User: The target is a phosphoesterase from Verrucomicrobiota: MKIGLISDTHGFLDPRLPKIFGDVDHILHAGDIGPDRLLAQMESIAPVTAVLGNTDSSNWIQLTETPTLGGWKFLIHHIVSPRSLTAELDAQIKRAQSQVVLFGHTHRHFEETINGVLFINPGYSGQPKQGAERSVAVLHLEKTLRAEFISL

The starting design is a 94-residue minibinder: SLIEYIDELLEILEKTKDKKTFERLADKILKLFLKALFGDRDVPELVKEFEKEKKKFKKIVKKEKGDIEKLKEVLEEFKKIYEKYEKKKKEENQ

The predicted pose of the binder on its target:
């Protein structure tokens, strides 16, 4: 099973995404989406689960999602400090028995296992701008997890 | 808003030729209305109205290769049910 990981689109859907995510089973968006139509466009590629970021405004998108995909338990939240979790996030991770935490906000890709939980930030995927690295990730769900970061 | 997002999904649905993708998007639209109706309060009479339209919606999706005009008619009934829900919610806050 393959999961597309994307964050911080800020209203821009990179034209390479239909090909990059062409065979993924699901897309997870970690927030700072932009207009709702961007989510609808991604639904034509694969099923989408998204959370609200700090620049988003919505009355129907949740701040946190805890999907189970391919037998793996995810927690998705936009602002996460992996080495300094808030008491609320720590409790949510424990309650949901999350194995993977997907986040965004920093515009920097990140991958590290901390206390048995894999923390992933797929990076910034918005409009190209000078000096900004852009990326998404594909998560390979087998007996183990493997993240593949893809430069945009 | 949720209604605006559902309209965006409908535009994509109208352009979708792949049957599996069409059925998935149609199911997504249905689930979003269900989530909206059960979000704050249980309103049994509106649930009954919704269930009648839900049966029609599912039949059109499976039977007709997505007769989009019939789906749009059912979606307008969903919107009316949602508007009744929002009106009752607003009256209860008075």
């Amino acid at each position: 099973m393959k999961i597309g990981l994307i964050s911080d689109t800020h209203g821009f859907l990179d034209p390479r995404l239909p090909k990059i995510f062409g065979d993924v089973d699901h897309i997870l968006h970690a927030g700072d989406i932009g207009p709702d139509r961007l989510l609808a466009q991604m639904e034509s590629i694969a099923p989408v689960t998204a959370v609200l970021g700090n620049t988003d405004s919505s009355n129907w998108i949740q701040l946190t999602e805890t999907p189970t995909l391919g037998g793996w338990k995810f927690l998705i939240h936009h602002i996460v400090s992996p080495r300094s979790l808030t008491a609320e996030l720590d409790a949510q991770i424990k309650r949901a028995q999350s194995q993977v935490v997907l986040f965004g906000h920093t515009h920097r890709h990140f991958e590290e296992t901390i206390n048995g939980v894999l923390f992933i930030n797929p990076g910034y995927s918005g409009q190209p701008k000078q000096g900004a690295e852009r990326s998404v990730a594909v998560l390979h769900l087998e007996k183990t997890l493997r993240a593949e970061f893809i430069s945009l | 808003s949720l209604i605006e997002y559902i309209d965006e999904l409908l535009e994509i649905l109208e352009k979708t030729k792949d049957k599996k993708t069409f059925e998935r998007l149609a199911d997504k639209i249905l689930k979003l209305f269900l989530k909206a109706l059960f979000g704050d309060r249980d309103v049994p009479e509106l649930v009954k109205e919704f269930e009648k339209e839900k049966k029609k919606f599912k039949k059109i999706v499976k039977k007709e290769k997505g007769d989009i005009e019939k789906l749009k008619e059912v979606l307008e009934e969903f919107k009316k049910i949602y508007e009744k829900y929002e009106k009752k919610k607003k009256e209860e806050n008075q």

Where do they meet?

Model: The binder's first two helices lie against target helix residues D36, R37, L39, A40 and E43, and reach P47, V48 and W60 nearby. All structures and binding effects here are computed, not measured.

User: Binder Y5 packs against target D36, L39, A40 and W60, E8 against target R37, and R24 forms a salt bridge with target E43. What does Y5->H/E8->K/R24->D do to binding?

Model: It greatly weakens predicted binding, leaving no reliable pose. K8 may repel target R37, and D24 target E43.

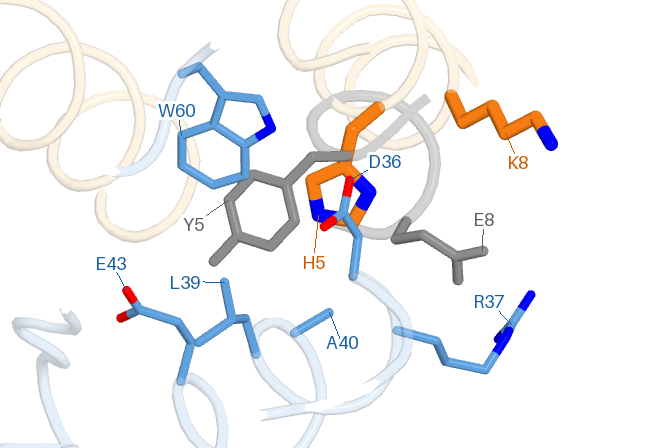
Y5->H/E8->K (old side chains gray, new orange) beside target D36, R37 and W60 (blue). Here and below, any dashes link polar atoms that lie close in one sampled model; some don't hold up in repeat predictions, and the text doesn't count them.

User: Binder L2 and L32 touch target W60, while K28 bonds to target E43 and the V48 backbone. Is L2->F/K28->Q/L32->Q deleterious?

Model: No, it is predicted to be neutral, and is not kept. F2 holds W60, Q32 only grazes it, and Q28 and Y5 hydrogen-bond to E43, perhaps offsetting the lost salt bridge.

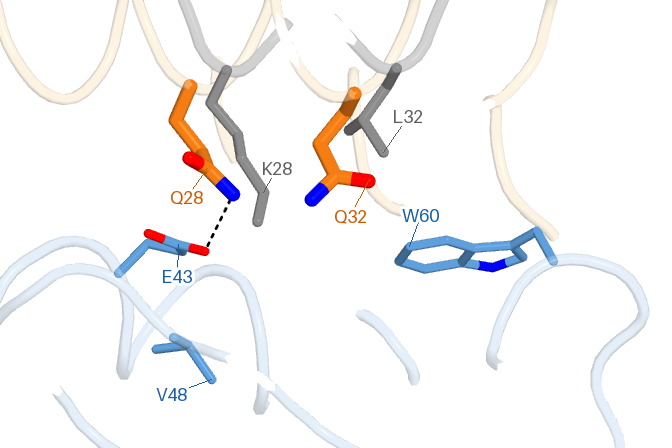
K28->Q/L32->Q with target E43, V48 and W60.

User: Were the binder to carry Y5->H/R24->I/L32->V, changing its contacts with target A40, E43 and W60, how would it fare?

Model: Likely far worse than the best design so far, with no dependable pose. Smaller side chains at 5 and 32 may leave W60 poorly covered.

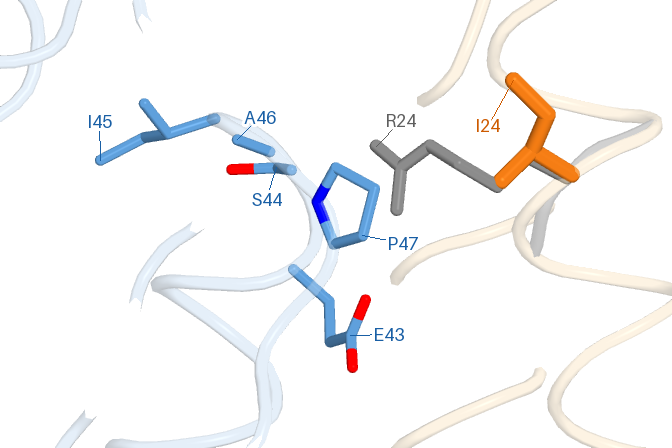
R24->I, overlaid on the earlier pose, near target E43 and P47.

User: Binder K35 grazes target Q62 and E65. What does Y5->I/E8->V/R24->Y/K35->S do, altering it along with the contacts at target A40, R37 and E43?

Model: Predicted binding falls sharply, and placement is uncertain. Losing the broad ring at 5 is one possible cause.

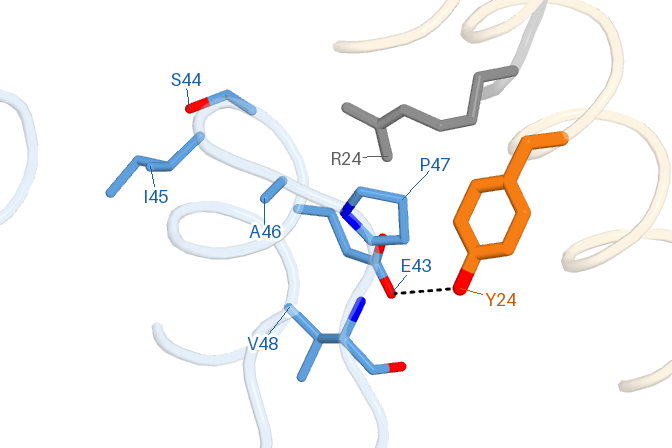
R24->Y near target E43, A46 and P47.

User: Binder L25, like R24, rests on target E43. Is Y5->F/R24->L/L25->Y deleterious?

Model: Yes, severely so in the prediction, which settles on no pose. Greasier or bulkier neighbours may suit the charged E43 poorly.

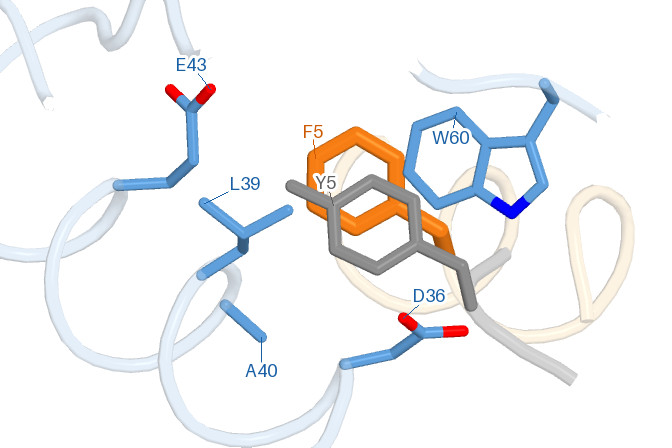
Y5->F among target L39, A40 and W60.

User: Binder I12 touches target A40. How would I12->V/R24->Y/L25->N/L32->V fare, also changing the residues on target E43 and W60?

Model: Likely far worse, without a trustworthy pose. Y5 is intact, so it apparently cannot hold the interface alone.

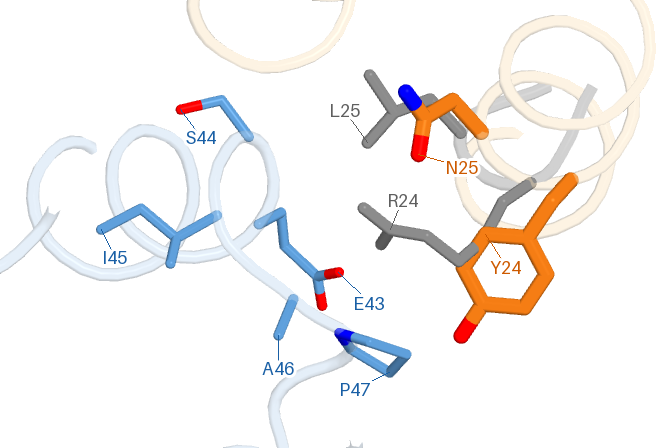
R24->Y/L25->N, overlaid on the earlier pose, near target E43 and S44.

User: What does Y5->F/I12->R/L32->W do, at the positions covering target A40 and W60?

Model: It weakens predicted binding. F5 keeps its packing, R12 adds target Q41, and W32 adds target L39 and a hydrogen bond to E43. Binder E4 nears target D36, a possible repulsion, but the contacts do not clearly explain the loss.

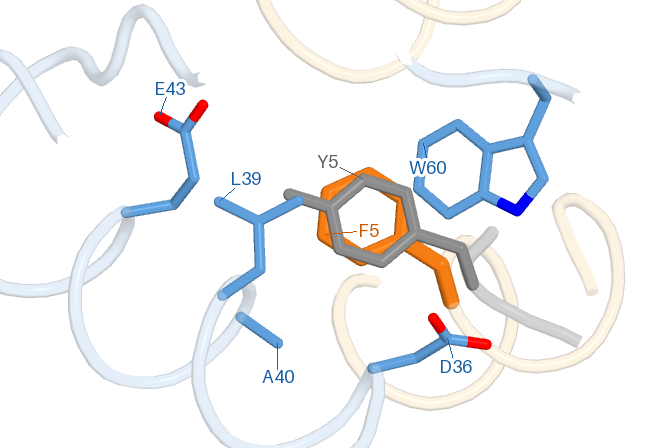
Y5->F with target D36, L39, A40 and W60.

User: Binder S1 grazes target D36, N59 and W60, and L9 packs on target A40 and E43. Is S1->D/Y5->K/L9->E/I12->N deleterious?

Model: Yes, heavily, as modelled, and no pose is convincing. Polar groups replace the hydrophobic cover over A40, and the new acids probably repel D36 and E43.

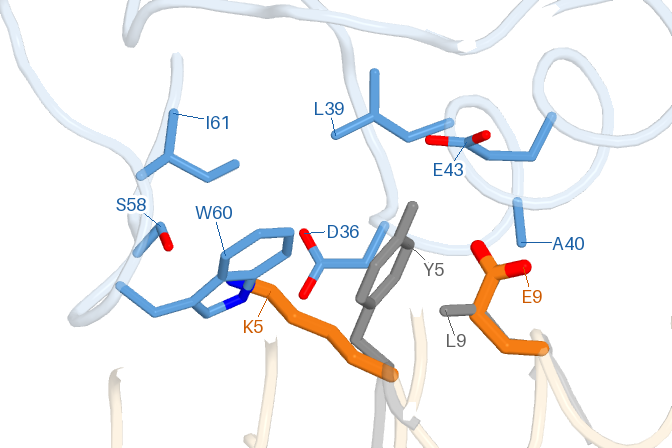
Y5->K/L9->E, overlaid on the earlier pose, near target A40, E43 and W60.

User: Binder P44 and E69 make no lasting target contact. How would Y5->F/P44->D/E69->K fare?

Model: Likely on par, so the start stands. F5 packs on the same target residues as Y5, suggesting the ring matters more than the hydroxyl. Binder L32 loses W60, and E4 again approaches D36.

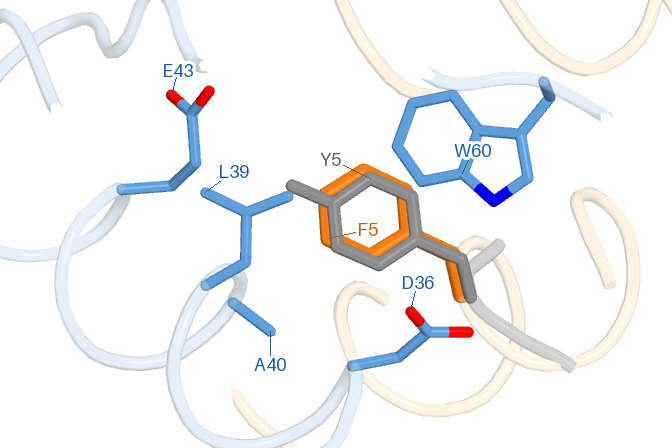
Y5->F against target L39, A40 and W60.

User: What does S1->L/R24->I/K35->V do, changing two glancing contacts and the residue bonded to target E43?

Model: It greatly weakens predicted binding, with no secure pose. All three become hydrophobic, which may suit their largely polar surroundings badly.

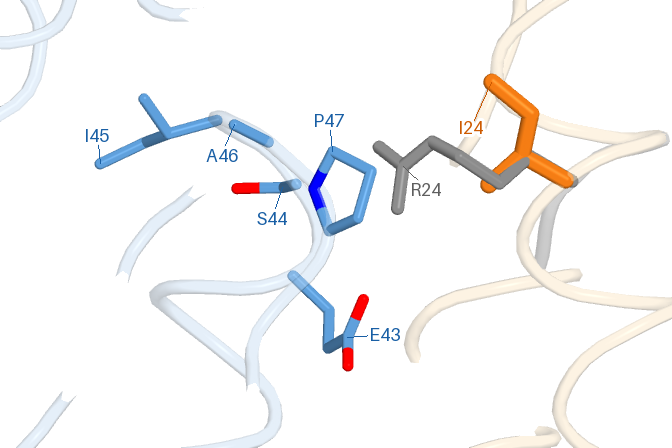
R24->I, overlaid on the earlier pose, beside target E43, S44 and P47.

User: Is E8->R/L32->I/K35->E deleterious, at the positions facing target R37, W60 and E65 respectively?

Model: Yes, predicted binding is weaker and the pose doubtful. Both charge reversals put like charges together, a plausible cause.

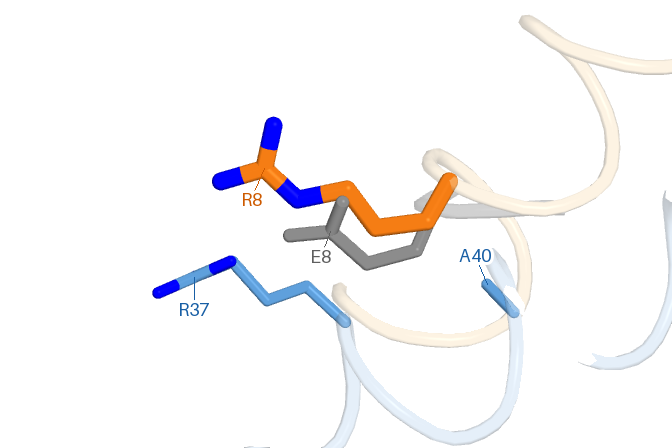
E8->R near target R37 and A40.

User: Binder T21 brushes target S44, while E8 and L25 lie on target R37 and E43. How would E8->H/T21->V/L25->V fare?

Model: Likely better, and it becomes the best design so far. All three keep their partners, and new hydrogen bonds appear: the binder's L2 backbone to target N59, Y5 to the target A40 backbone, and R24 to the target S44 backbone. The helices may seat more snugly, though no single replacement can be credited.

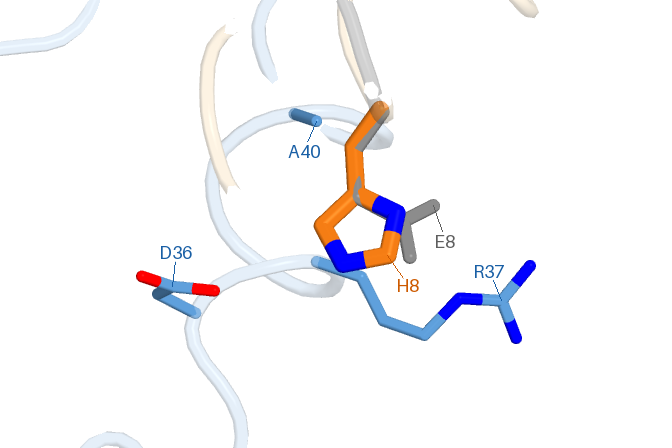
E8->H with target D36, R37 and A40.

User: Binder Y5 now bonds to the target backbone at A40, and R24 at E43 and S44; F78 has no steady target contact. What does Y5->F/R24->N/F78->L do?

Model: Nothing notable; predicted binding holds steady, and the change is not kept. Those bonds and the one to N59 disappear, while N24 touches target P47, H8 gains A40 and I12 gains S44. Arginine at 24 appears dispensable here.

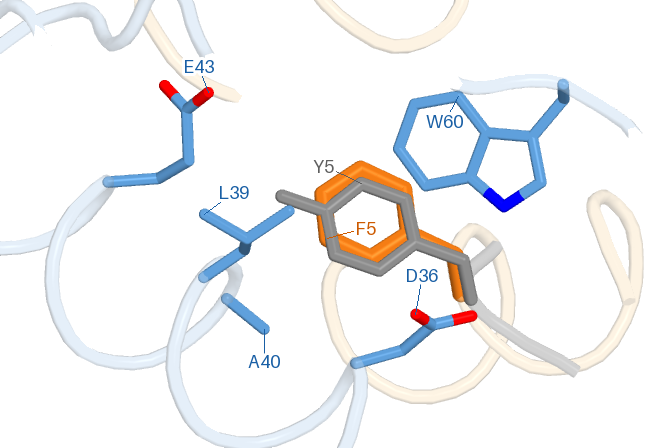
Y5->F beside target A40, E43 and W60.

User: Binder S1 and L2 sit by target N59 and W60, Y5 on A40, and K28 on E43. Is S1->A/L2->E/Y5->F/K28->V deleterious?

Model: Yes, strongly, in the prediction, with no clear pose. Since F5 is tolerated elsewhere, suspicion falls on an acid against W60 and a valine unable to bond to E43.

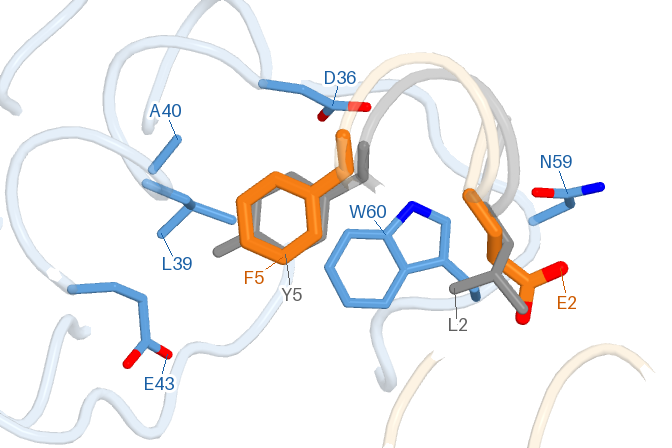
Y5->F/L2->E near target D36, N59 and W60.

User: Binder E11 skims target R37. How would L2->F/E11->D/I12->V/R24->N fare, also changing the contacts with target W60, A40 and the E43 backbone?

Model: Likely better, and all four are carried forward. F2 retains N59 and W60, D11 leaves the interface, V12 touches A40 and S44, and N24 rests on P47. A ring against W60 may help, but F2 and N24 each appear in neutral rounds too, so the cause is unresolved.

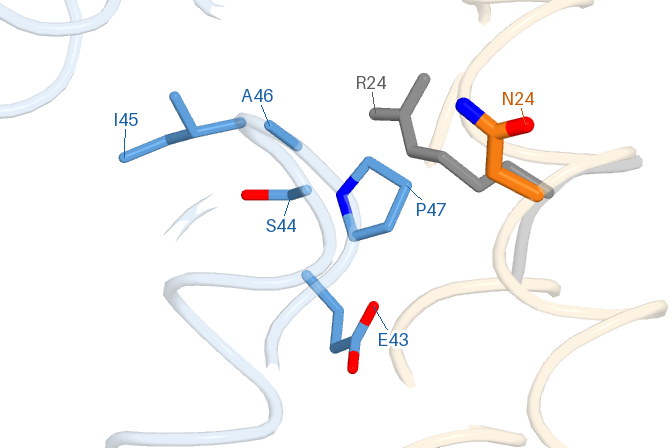
R24->N near target E43, S44 and P47.

User: Binder V21 and V25 pack on target S44 and E43, with Y5 over target A40. What does Y5->I/V21->S/V25->N do?

Model: Predicted binding drops steeply, and no pose is reliable. Removing the ring and two nonpolar contacts probably costs too much packing.

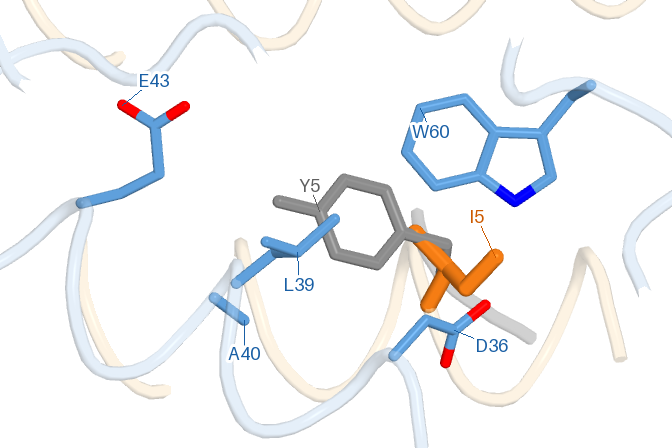
Y5->I, overlaid on the earlier pose, near target L39, A40 and W60.

User: Binder F2 touches target W60, H8 target R37, and L9 target A40 and E43. Is F2->L/H8->Q/L9->R deleterious?

Model: Yes, the predicted loss is large, and the binder shifts. L2 keeps W60, Q8 only skims D36 and R37, and R9 forms salt bridges with D36 and E43. Yet Y5 loses L39 and A40, and K28 its packing on E43, so the new charge pairs may come at the expense of the fit.

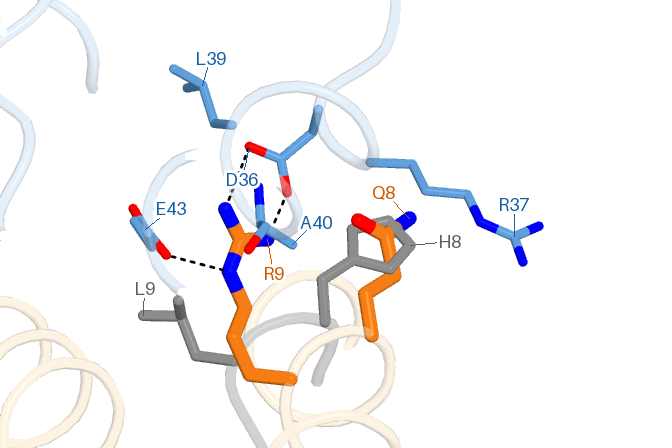
L9->R/H8->Q with target D36, R37, A40 and E43.

User: How would F2->L/Y5->L/K28->V fare, replacing both rings on target W60 and the lysine on target E43?

Model: Likely far worse, with no credible pose. Leucine at 2 serves in earlier designs, which points toward L5 or V28.

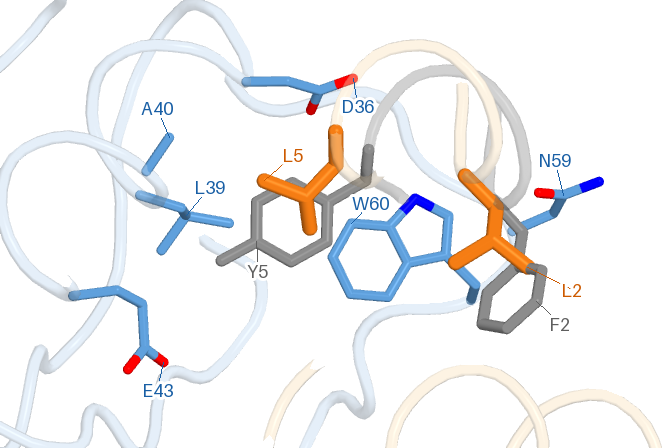
Y5->L/F2->L near target A40, N59 and W60.

User: Which design is best overall, and what does this target want?

Model: The best carries L2->F/E8->H/E11->D/I12->V/T21->V/R24->N/L25->V and is predicted to bind far better than the start, with a confident interface: SFIEYIDHLLDVLEKTKDKKVFENVADKILKLFLKALFGDRDVPELVKEFEKEKKKFKKIVKKEKGDIEKLKEVLEEFKKIYEKYEKKKKEENQ

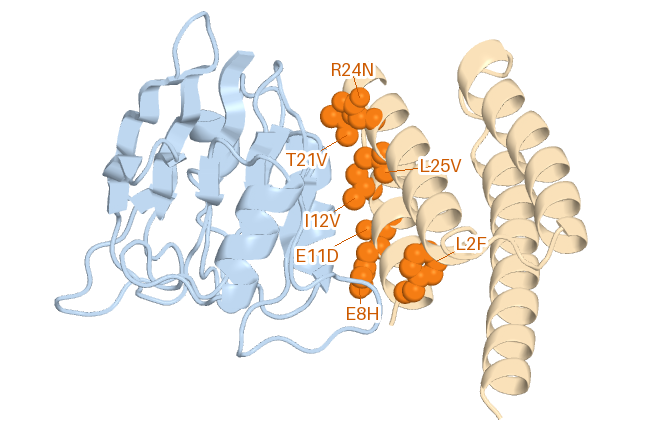
The final complex, target pale blue and binder pale orange, with side chains changed from the start as orange spheres.

The predictions favor a hydrophobic cover over target L39, A40 and W60: tyrosine or phenylalanine at binder position 5, phenylalanine or leucine at 2, and leucine at 9 and 32. Valines at 12, 21 and 25 fit along target A40, S44 and E43, and histidine at 8 lies against target R37.

Around that patch they favor polar side chains: lysine at 28 for target E43 and the V48 backbone, with glutamine tolerated; asparagine or arginine at 24 by target P47; and lysine at 35, which forms a salt bridge with target E65 in the final model.

They disfavor histidine or nonaromatic residues at 5, charges at 2 or 9, positive charge at 8, acidic or hydrophobic residues at 24, and valine at 28. Because every round combines replacements, each of these preferences is an inference.